# Reading mutations in a helical minibinder against a WXG100 secretion target

The target is a WXG100 family type VII secretion target from Actinomycetes, and the binder is an 87-residue minibinder. Every structure and every outcome below was computed by a structure prediction model; nobody measured binding.

Target sequence: MSFSYMVDLDKLDESIGDMSKFDGQVDKHLANLDTVVAKLHGTWHGDAADKQREAHTKWTEGATGMRTALGEMQAAATTAHTNYTNAINANRKTWAQVR

Starting binder, the first reference: MTPDERLALVEQLLDALELILGLSPDAVASFREALRDPDPGDDPEARAARRRALAEYRKYGELFSPEEIDEHRRDVRAEVERERRRR

Folding the sequences together gives this model.
Amino acid sequence: MSFSYMVDLDKLDESIGDMSKFDGQVDKHLANLDTVVAKLHGTWHGDAADKQREAHTKWTEGATGMRTALGEMQAAATTAHTNYTNAINANRKTWAQVR
Amino acid sequence: MTPDERLALVEQLLDALELILGLSPDAVASFREALRDPDPGDDPEARAARRRALAEYRKYGELFSPEEIDEHRRDVRAEVERERRRR
Repeated sequence: MSFSYMVDLDKLDESIGDMSKFDGQVDKHLANLDTVVAKLHGTWHGDAADKQREAHTKWTEGATGMRTALGEMQAAATTAHTNYTNAINANRKTWAQVR
Repeated sequence: MTPDERLALVEQLLDALELILGLSPDAVASFREALRDPDPGDDPEARAARRRALAEYRKYGELFSPEEIDEHRRDVRAEVERERRRR
């Protein structure tokens, strides 16, 4: 029981940190991609350029959707961390009262 | 823009996408492990919201694959090579 709480809290902290690092790295890469795509398609035309533009639109939608979903998971992990912390503190108070 | 410069930009764009894909699986795996046990203060609606967010993440991740990215990279390289031979 107590081991599970300790592992979950450490994993939740690590996950919140990992998701935050991911969000920052994705934001940086998406900003770079916008610049590259604008430069690329300002001068490149034809069937291959159209295919690349279509693929980029699909992949950008995917990356944006993954980022949004990850943000929701990060919010849920933060809520779970708070709930675990409150439950642990309530258990400590209960044990102190019984003693 | 020369064909070589075009290829370099496409390679840079595809490399960035692969980095995004590589970072996200580790974050999701850590999150799933940390939530394996029930949250004693969590309610069923909050738990369902977490499951939906994970499902949405996986759904959007399926919009691209390393194989599709590699295929596109090969197609652009082939086009650039054809342009070089026409000169």

## p.Phe31Leu + p.Phe64Met + p.Ile69Val

All told, the p.Phe31Leu + p.Phe64Met + p.Ile69Val variant was predicted to bind the target more weakly, so the starting design remained the reference. In that reference, Phe31 on helix 1 lay against target Met19, Met73 and Ala77, Phe64 in a loop covered Trp59, Gly62, Ala63 and Met66, and Ile69 on helix 3 touched Trp59. The model gave no trustworthy placement for the candidate. All three mutations trimmed or reshaped nonpolar side chains, including two aromatic rings, which may have cost contact area, though their separate effects are unknown.

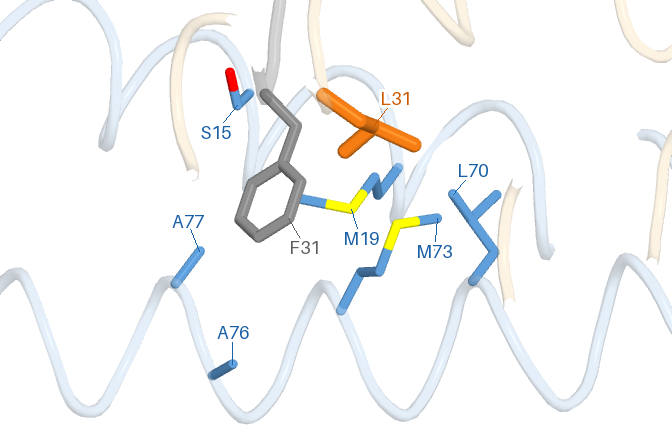
Close-up of p.Phe31Leu, with the old side chain in gray, the new one in orange and target residues, including Met19, Met73 and Ala77, in blue. Only one of the repeated predictions is pictured each time, with dashes for its possible hydrogen bonds; the discussion ignores those that don't recur across predictions.

## p.Arg6Phe + p.Leu17Tyr + p.Leu63Ile

If you made p.Arg6Phe + p.Leu17Tyr + p.Leu63Ile in this binder, predicted binding to the target went down, and the reference was kept. Arg6, near the start of helix 1, had rested on target Leu40 and Trp44. Leu17, on the same helix, met Leu33 and Trp59, while Leu63 at the end of helix 2 met Glu61 and Gly62. The candidate's new contacts could not be read reliably. One plausible cost was the bulkier, more polar tyrosine at a site where leucine had met nonpolar neighbors.

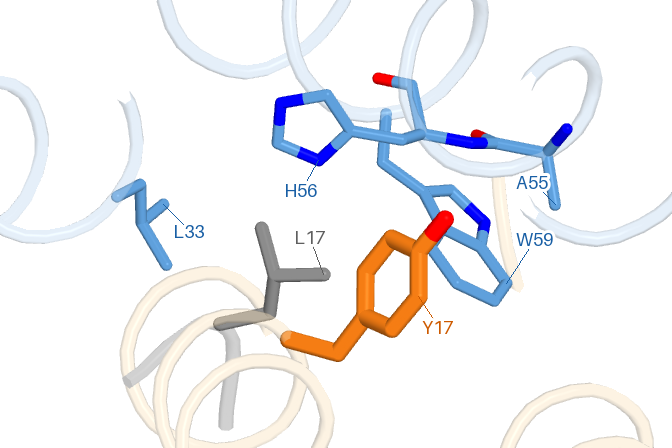
Close-up of p.Leu17Tyr beside target residues Leu33, His56 and Trp59.

## p.Ala16Ser + p.Ala46Asn + p.Phe64Val

In the model, p.Ala16Ser + p.Ala46Asn + p.Phe64Val rendered the binder far stickier toward the target, and this candidate became the new reference. On helix 1, Ser16 gave up Ala16's contact with target Leu33 and only grazed His29. On helix 2, Ala46 had made no steady contact, whereas the Asn46 side chain hydrogen-bonded to the backbone of Ala76. Val64 still met Trp59 and Gly62 but let go of Ala63 and Met66. The new polar contact at Asn46 may have helped, but the three mutations were never separated.

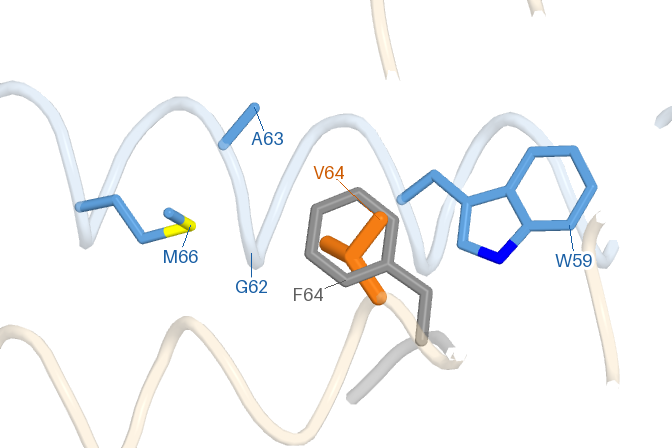
Close-up of p.Phe64Val with target residues Trp59, Gly62, Ala63 and Met66.

## p.Arg6Phe + p.Leu63His + p.Val64Tyr

For the p.Arg6Phe + p.Leu63His + p.Val64Tyr variant, we'd expect binding to be much weaker than the reference's, on the model's evidence, so the reference stood. Arg6 had contacted target Leu40 and Trp44; Leu63 had contacted Lys58, Glu61 and Gly62; Val64 had contacted Trp59 and Gly62. No dependable pose showed what replaced them. The larger tyrosine may have been hard to fit where the smaller valine sat, but the predicted contacts cannot confirm it.

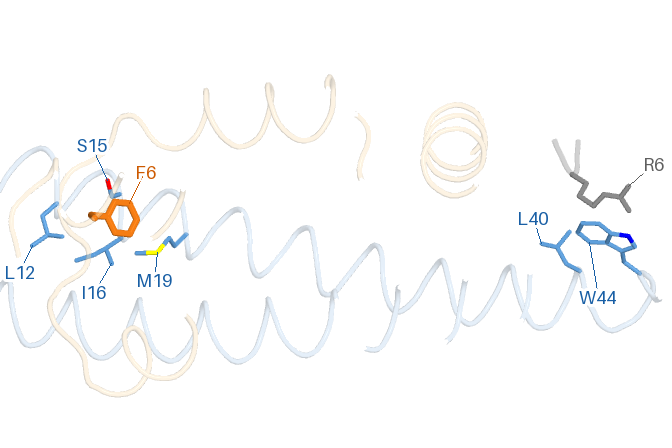
Close-up of p.Arg6Phe, with target residues including Leu40 and Trp44.

## p.Ala27Leu + p.Arg50Ala + p.Glu79Arg

All told, the p.Ala27Leu + p.Arg50Ala + p.Glu79Arg variant was predicted to bind the target far more weakly, and it was not carried forward. All three positions had been marginal: Ala27 on helix 1 brushed target Met19, Arg50 on helix 2 brushed Ala76, Ala80 and Tyr84, and Glu79 on helix 3 brushed Trp44 and Ala48. Such light contacts don't explain so large a predicted loss, and the candidate's own pose was too uncertain to help. Added bulk at Ala27 is one possible contributor.

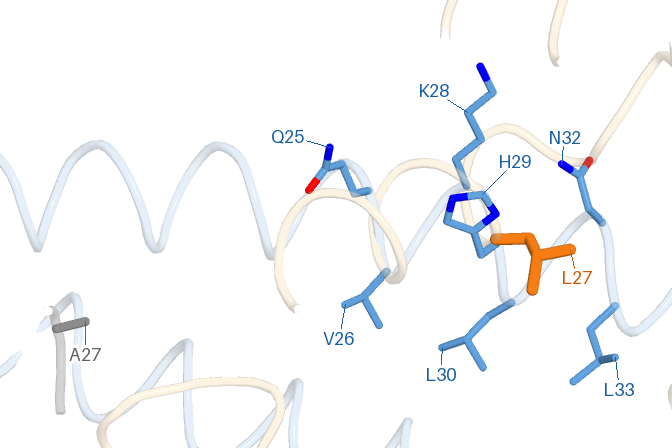
Close-up of p.Ala27Leu, with target residues including Val26, His29 and Leu33.

## p.Leu9Phe + p.Leu63Asn + p.Val64Ile

If you made p.Leu9Phe + p.Leu63Asn + p.Val64Ile in this binder, predicted binding went down sharply; the reference did not change. Leu9 on helix 1 had sat against target Val36, Leu63 against Lys58, Glu61 and Gly62, and Val64 against Trp59 and Gly62. The new arrangement was unresolved. Asparagine is more polar than leucine and would be expected to offer less nonpolar contact at position 63, though either of the other mutations could have mattered more.

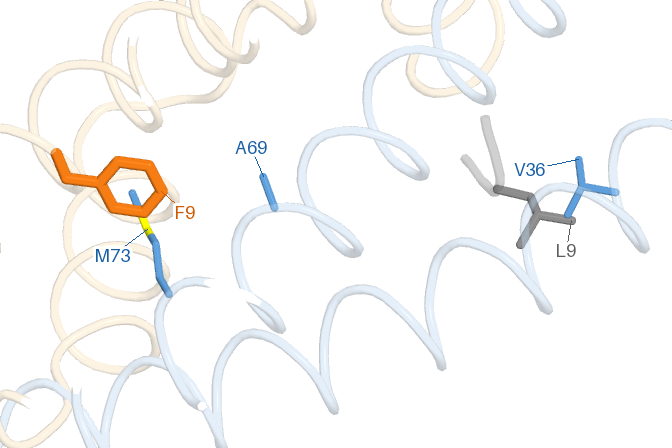
Close-up of p.Leu9Phe with target residues Val36, Ala69 and Met73.

## p.Ala27Gly + p.Gly61Met + p.Glu79Gln

In the model, p.Ala27Gly + p.Gly61Met + p.Glu79Gln rendered the binder far less sticky toward the target, so the reference was retained. Ala27 had only skimmed target Met19, Gly61 on helix 2 had skimmed Met66, and Glu79 had skimmed Trp44 and Ala48. The candidate's contacts were not predicted with confidence. Glycine tends to loosen a helix, which may have hurt at position 27, but the old contacts alone do not account for the result.

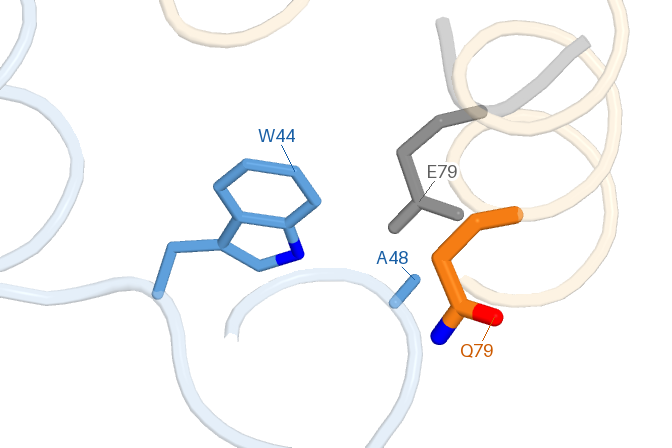
Close-up of p.Glu79Gln with target residues Trp44 and Ala48.

## p.Asp42Trp + p.Val64Trp + p.Glu79Tyr

For the p.Asp42Trp + p.Val64Trp + p.Glu79Tyr variant, we'd expect binding to be much weaker than the reference's, as modelled, and the reference was kept. Asp42, in the loop between helices 1 and 2, had hydrogen-bonded to target Tyr84. Val64 had contacted Trp59 and Gly62, and Glu79 had lightly touched Trp44 and Ala48. Tryptophan cannot mimic aspartate's charge, and it is much larger than valine; either change could have been costly. The model did not place the new side chains reliably.

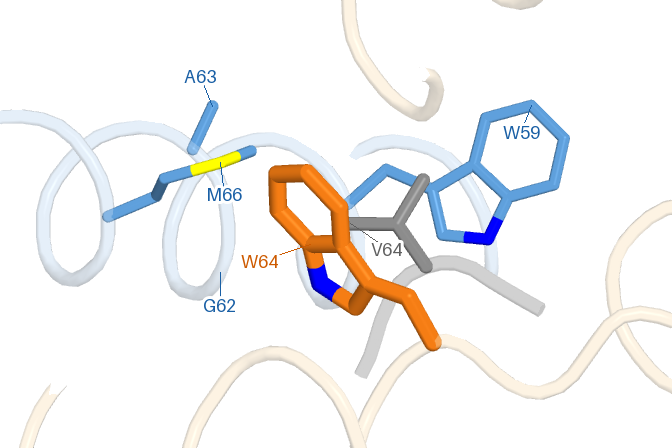
Close-up of p.Val64Trp with target residues Trp59, Gly62, Ala63 and Met66.

## p.Leu19Thr + p.Gly41Pro + p.Asn46Ala

All told, the p.Leu19Thr + p.Gly41Pro + p.Asn46Ala variant was predicted to bind the target far more weakly, leaving the reference in place. Leu19 on helix 1 had no steady target contact, and Gly41 in the loop only grazed Asn83, Tyr84 and Ala87. Asn46 had more to lose: its side chain hydrogen-bonded to the backbone of target Ala76, and alanine cannot make that bond. This fits a useful role for Asn46, without proving it, because proline at position 41 could also have disturbed the loop.

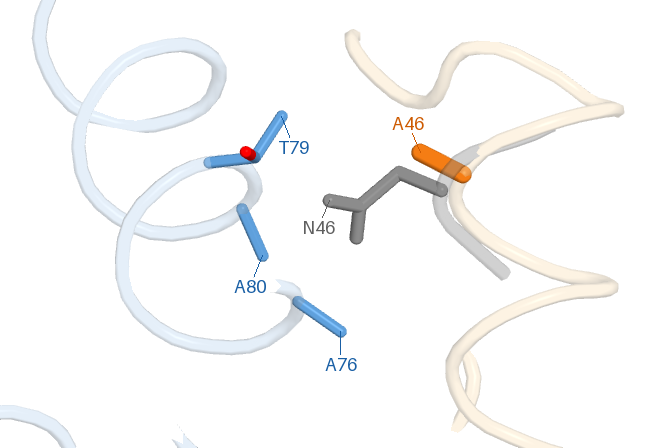
Close-up of p.Asn46Ala with target residues Ala76, Thr79 and Ala80.

## p.Leu19Glu + p.Asp39Tyr + p.Glu56Lys

If you made p.Leu19Glu + p.Asp39Tyr + p.Glu56Lys in this binder, predicted binding to the target went up, and the candidate became the new reference. Glu19 gained contact with target His29. In the loop, Asp39 had hydrogen-bonded to the backbone of Met6 and Val7; Tyr39 gave that up but covered Ala80 and Tyr84. On helix 2, Glu56 had barely met Ala69, while Lys56 sat against Ala69 and Glu72 and formed a salt bridge with Glu72. Replacing a negative charge with a positive one beside Glu72 probably helped, though the gain belongs to the trio.

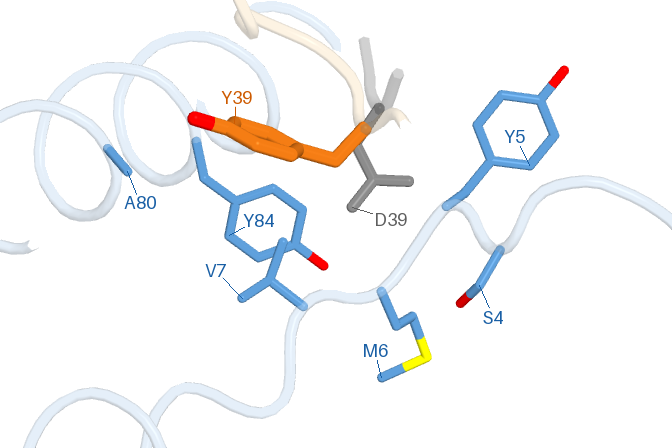
Close-up of p.Asp39Tyr, with target residues including Met6, Val7, Ala80 and Tyr84.

## p.Gln12Glu + p.Ser30Ala + p.Arg50Lys

In the model, p.Gln12Glu + p.Ser30Ala + p.Arg50Lys rendered the binder far less sticky toward the target, and it was set aside. Gln12 on helix 1 had rested on target Val36, Ser30 farther along that helix on Ser15, and Arg50 had lightly touched Ala76 and Ala80. Glutamate put a charge beside nonpolar Val36, a possible penalty. With no settled pose for the candidate, the share of each mutation stayed unclear.

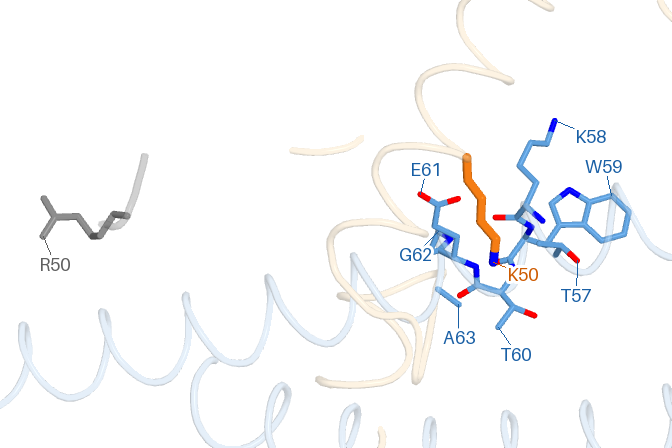
Close-up of p.Arg50Lys, with target residues including Lys58, Trp59 and Glu61.

## p.Ser30Ala + p.Ala49Arg + p.Arg50Lys

For the p.Ser30Ala + p.Ala49Arg + p.Arg50Lys variant, we'd expect binding to be much weaker than the reference's, according to the prediction, so nothing was carried forward. Ser30 had contacted target Ser15, while Ala49 and Arg50, neighbors on helix 2, had made only slight contact around Ala76. Arginine is far larger than alanine and may have crowded this small-residue surface. That remains a guess, since the candidate's interface was not confidently modelled.

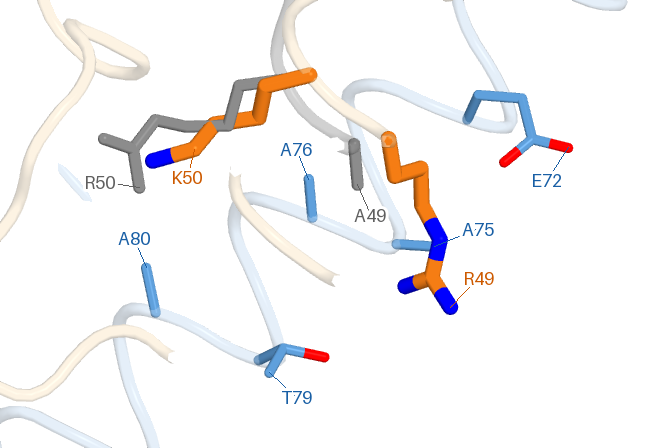
Close-up of p.Ala49Arg and p.Arg50Lys, with target residues including Glu72, Ala76 and Ala80.

## p.Ser30Glu + p.Lys56His + p.Leu63Tyr

All told, the p.Ser30Glu + p.Lys56His + p.Leu63Tyr variant was predicted to bind the target far more weakly, and the reference held. Ser30 had met target Ser15, Lys56 had paired with Glu72 while touching Ala69, and Leu63 had contacted Lys58, Glu61 and Gly62. Histidine is less reliably positive than lysine, so a weaker charge pairing with Glu72 may have contributed. The new contacts themselves were not resolved.

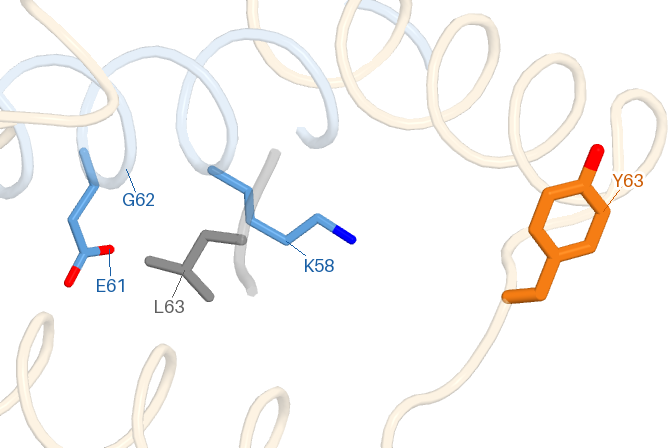
Close-up of p.Leu63Tyr with target residues Lys58, Glu61 and Gly62.

## p.Ile20Tyr + p.Gly61Val + p.His72Leu

If you made p.Ile20Tyr + p.Gly61Val + p.His72Leu in this binder, predicted binding went down by a large margin, and the reference was unchanged. Here the contacts were visible. Ile20 on helix 1 had met target Val26 and His29; Tyr20 kept Val26, lost His29 and added Phe22, Ala63 and Met66. Val61 touched Met66 more firmly than glycine had, and Leu72 on helix 3 kept His72's contacts with Gln52 and Trp59. Elsewhere, Ser16 traded its hydrogen bond to Asn32 for one to His29, and Ser30 lost Ser15. These mostly preserved or enlarged contacts do not explain the drop.

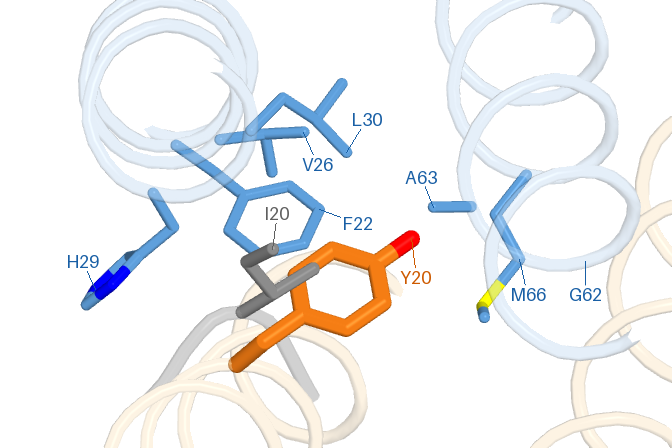
Close-up of p.Ile20Tyr, with target residues including Phe22, Val26, His29 and Met66.

## p.Glu19Pro + p.Ser30Phe + p.Ala53Leu

In the model, p.Glu19Pro + p.Ser30Phe + p.Ala53Leu rendered the binder far less sticky toward the target, and it was dropped. Glu19 had touched target His29, Ser30 had touched Ser15, and Ala53 on helix 2 had fitted against Glu72 and Met73. Proline commonly disrupts helices, and position 19 lies within helix 1, so that is a reasonable suspect. The two enlarged side chains may also have counted, and no reliable pose distinguished them.

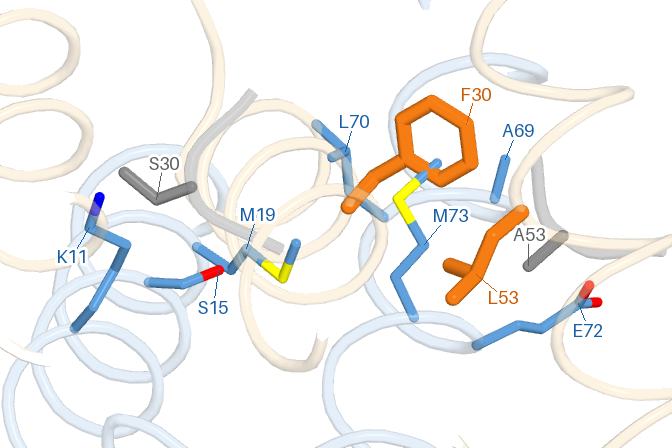
Close-up of p.Ser30Phe and p.Ala53Leu, with target residues including Ser15, Glu72 and Met73.

## p.Leu23Asn + p.Pro38Glu + p.Ala53Met

For the p.Leu23Asn + p.Pro38Glu + p.Ala53Met variant, we'd expect binding to be weaker than the reference's, as computed, and the reference was kept. Leu23 on helix 1 had packed against target Phe22 and Gln25; Asn23 kept Phe22 and hydrogen-bonded to Gln25. Glu38 in the loop just reached Tyr5, and Met53 added Ala76 to the existing contacts with Glu72 and Met73. Glu33 lost its contact with Lys11. Less nonpolar contact at position 23 may have outweighed the gains, but the contact changes were mixed.

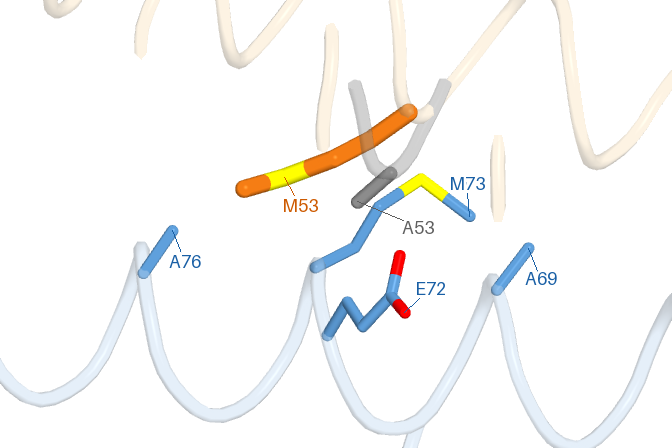
Close-up of p.Ala53Met with target residues Ala69, Glu72, Met73 and Ala76.

## p.Glu33Leu + p.Tyr39Phe + p.Leu63Phe

All told, the p.Glu33Leu + p.Tyr39Phe + p.Leu63Phe variant was predicted to bind the target far more weakly, so the reference stayed. Glu33 on helix 1 had lain beside target Lys11, Tyr39 against Ala80 and Tyr84, and Leu63 against Lys58, Glu61 and Gly62. Leucine removed a negative charge next to a positive lysine, a likely loss. Phenylalanine kept the ring at position 39 but not the hydroxyl; whether that mattered could not be told from an unresolved pose.

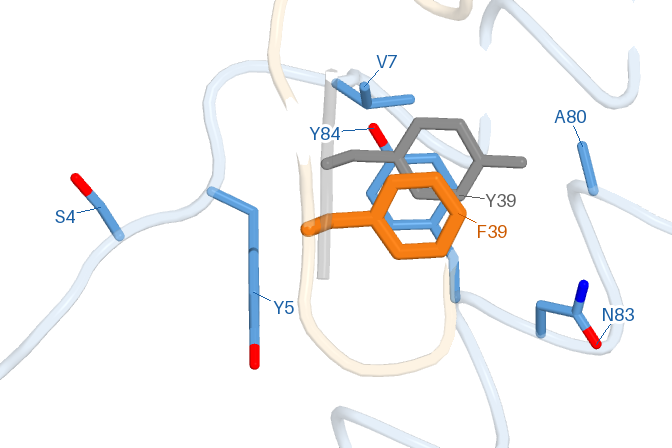
Close-up of p.Tyr39Phe, with target residues including Tyr5, Ala80 and Tyr84.

## p.Ile20Val + p.Gly41Ala + p.Tyr60Ser

If you made p.Ile20Val + p.Gly41Ala + p.Tyr60Ser in this binder, predicted binding to the target went down steeply, and the reference was retained. Ile20 had contacted target Val26 and His29, and Gly41 had grazed Asn83 and Ala87. Tyr60 on helix 2 had spread across Glu61, Gly62, Gly65 and Met66. Serine is much smaller and lacks an aromatic ring, so losing that coverage was probably important, although the model showed no dependable replacement interface.

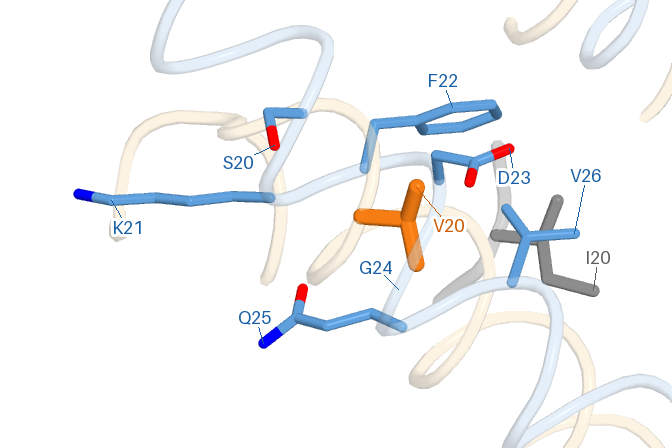
Close-up of p.Ile20Val, with target residues including Phe22, Gln25 and Val26.

## p.Pro40Ala + p.Arg50Tyr + p.Ile69Val

In the model, p.Pro40Ala + p.Arg50Tyr + p.Ile69Val rendered the binder far less sticky toward the target, and the reference again stood. Pro40 in the loop had covered target Tyr5 and Tyr84; Ala40 kept only a hydrogen bond from its backbone to Tyr84. Tyr50 gained Met73 and Ala76, and Val69 still met Trp59. Gln12 lost Val36, and Ser16 lost Leu33. The smaller alanine's reduced coverage may have contributed, but the size of the drop is not fully explained.

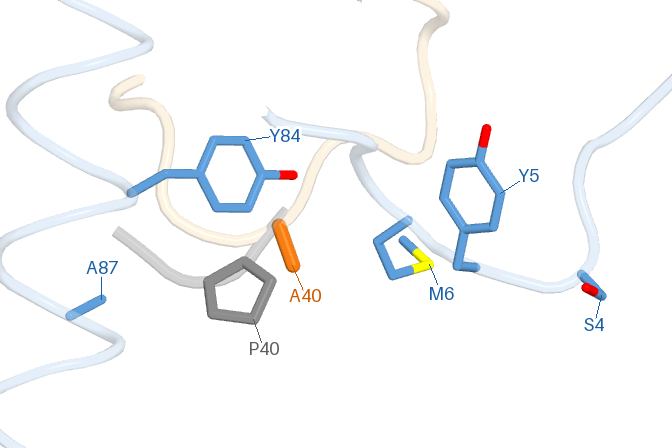
Close-up of p.Pro40Ala, with target residues including Tyr5 and Tyr84.

## The final design

The best design overall was the reference set by p.Leu19Glu + p.Asp39Tyr + p.Glu56Lys, which also carried p.Ala16Ser + p.Ala46Asn + p.Phe64Val. It was predicted to bind far more strongly than the starting design.

Final binder sequence: MTPDERLALVEQLLDSLEEILGLSPDAVASFREALRDPYPGDDPENRAARRRALAKYRKYGELVSPEEIDEHRRDVRAEVERERRRR

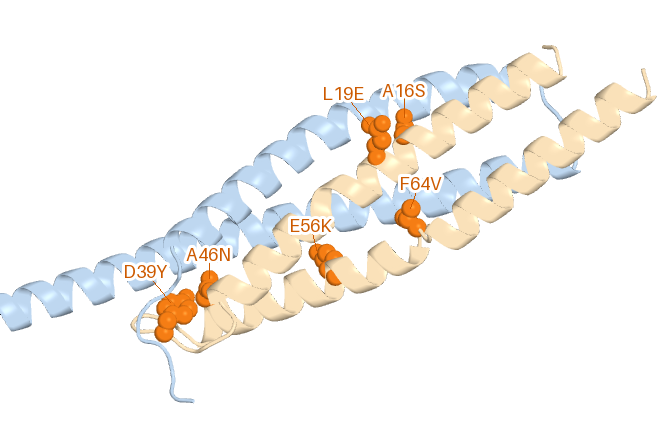
The whole final complex, with the target in pale blue, the binder in pale orange and the side chains that differ from the start as orange spheres.

## What this target wants from a binder

The predictions favor a nonpolar face on binder helix 1. Leu9, Leu13, Leu14, Leu17, Ile20 and Leu23 run along target residues such as Val36, Leu33, Trp59, Val26 and Phe22, and Phe31 meets Met19, Met73 and Ala77. Every replacement tried at positions 9, 17, 20, 23 and 31 fell in a losing group. On helix 2, they favor Leu54, Tyr57 and Tyr60 over target Met66 and Met73; on helix 3, Ile69 and His72 beside Trp59.

They also favor polar groups matched to their surroundings: Asn46 at the backbone of target Ala76, Lys56 opposite Glu72, Glu68 opposite Lys58, and Glu33 near Lys11. Asn46 has the most suggestive support, since its arrival accompanied a large gain and its removal a large loss. Tyr39 suits the Ala80 and Tyr84 surface, and Glu19 suits His29, but each arrived in a group.

Restraint is favored where the binder is small. Bigger side chains at Ala27, Ser30, Ala53 and Gly61 all appeared in losing candidates, as did every change at Gly41. At position 64, valine came in with a large gain, and tyrosine, isoleucine and tryptophan all came with losses afterward; leucine at position 63 likewise outlasted every substitute. Because mutations always came in threes, these are leanings rather than rules, and the safest next step would be testing them one at a time.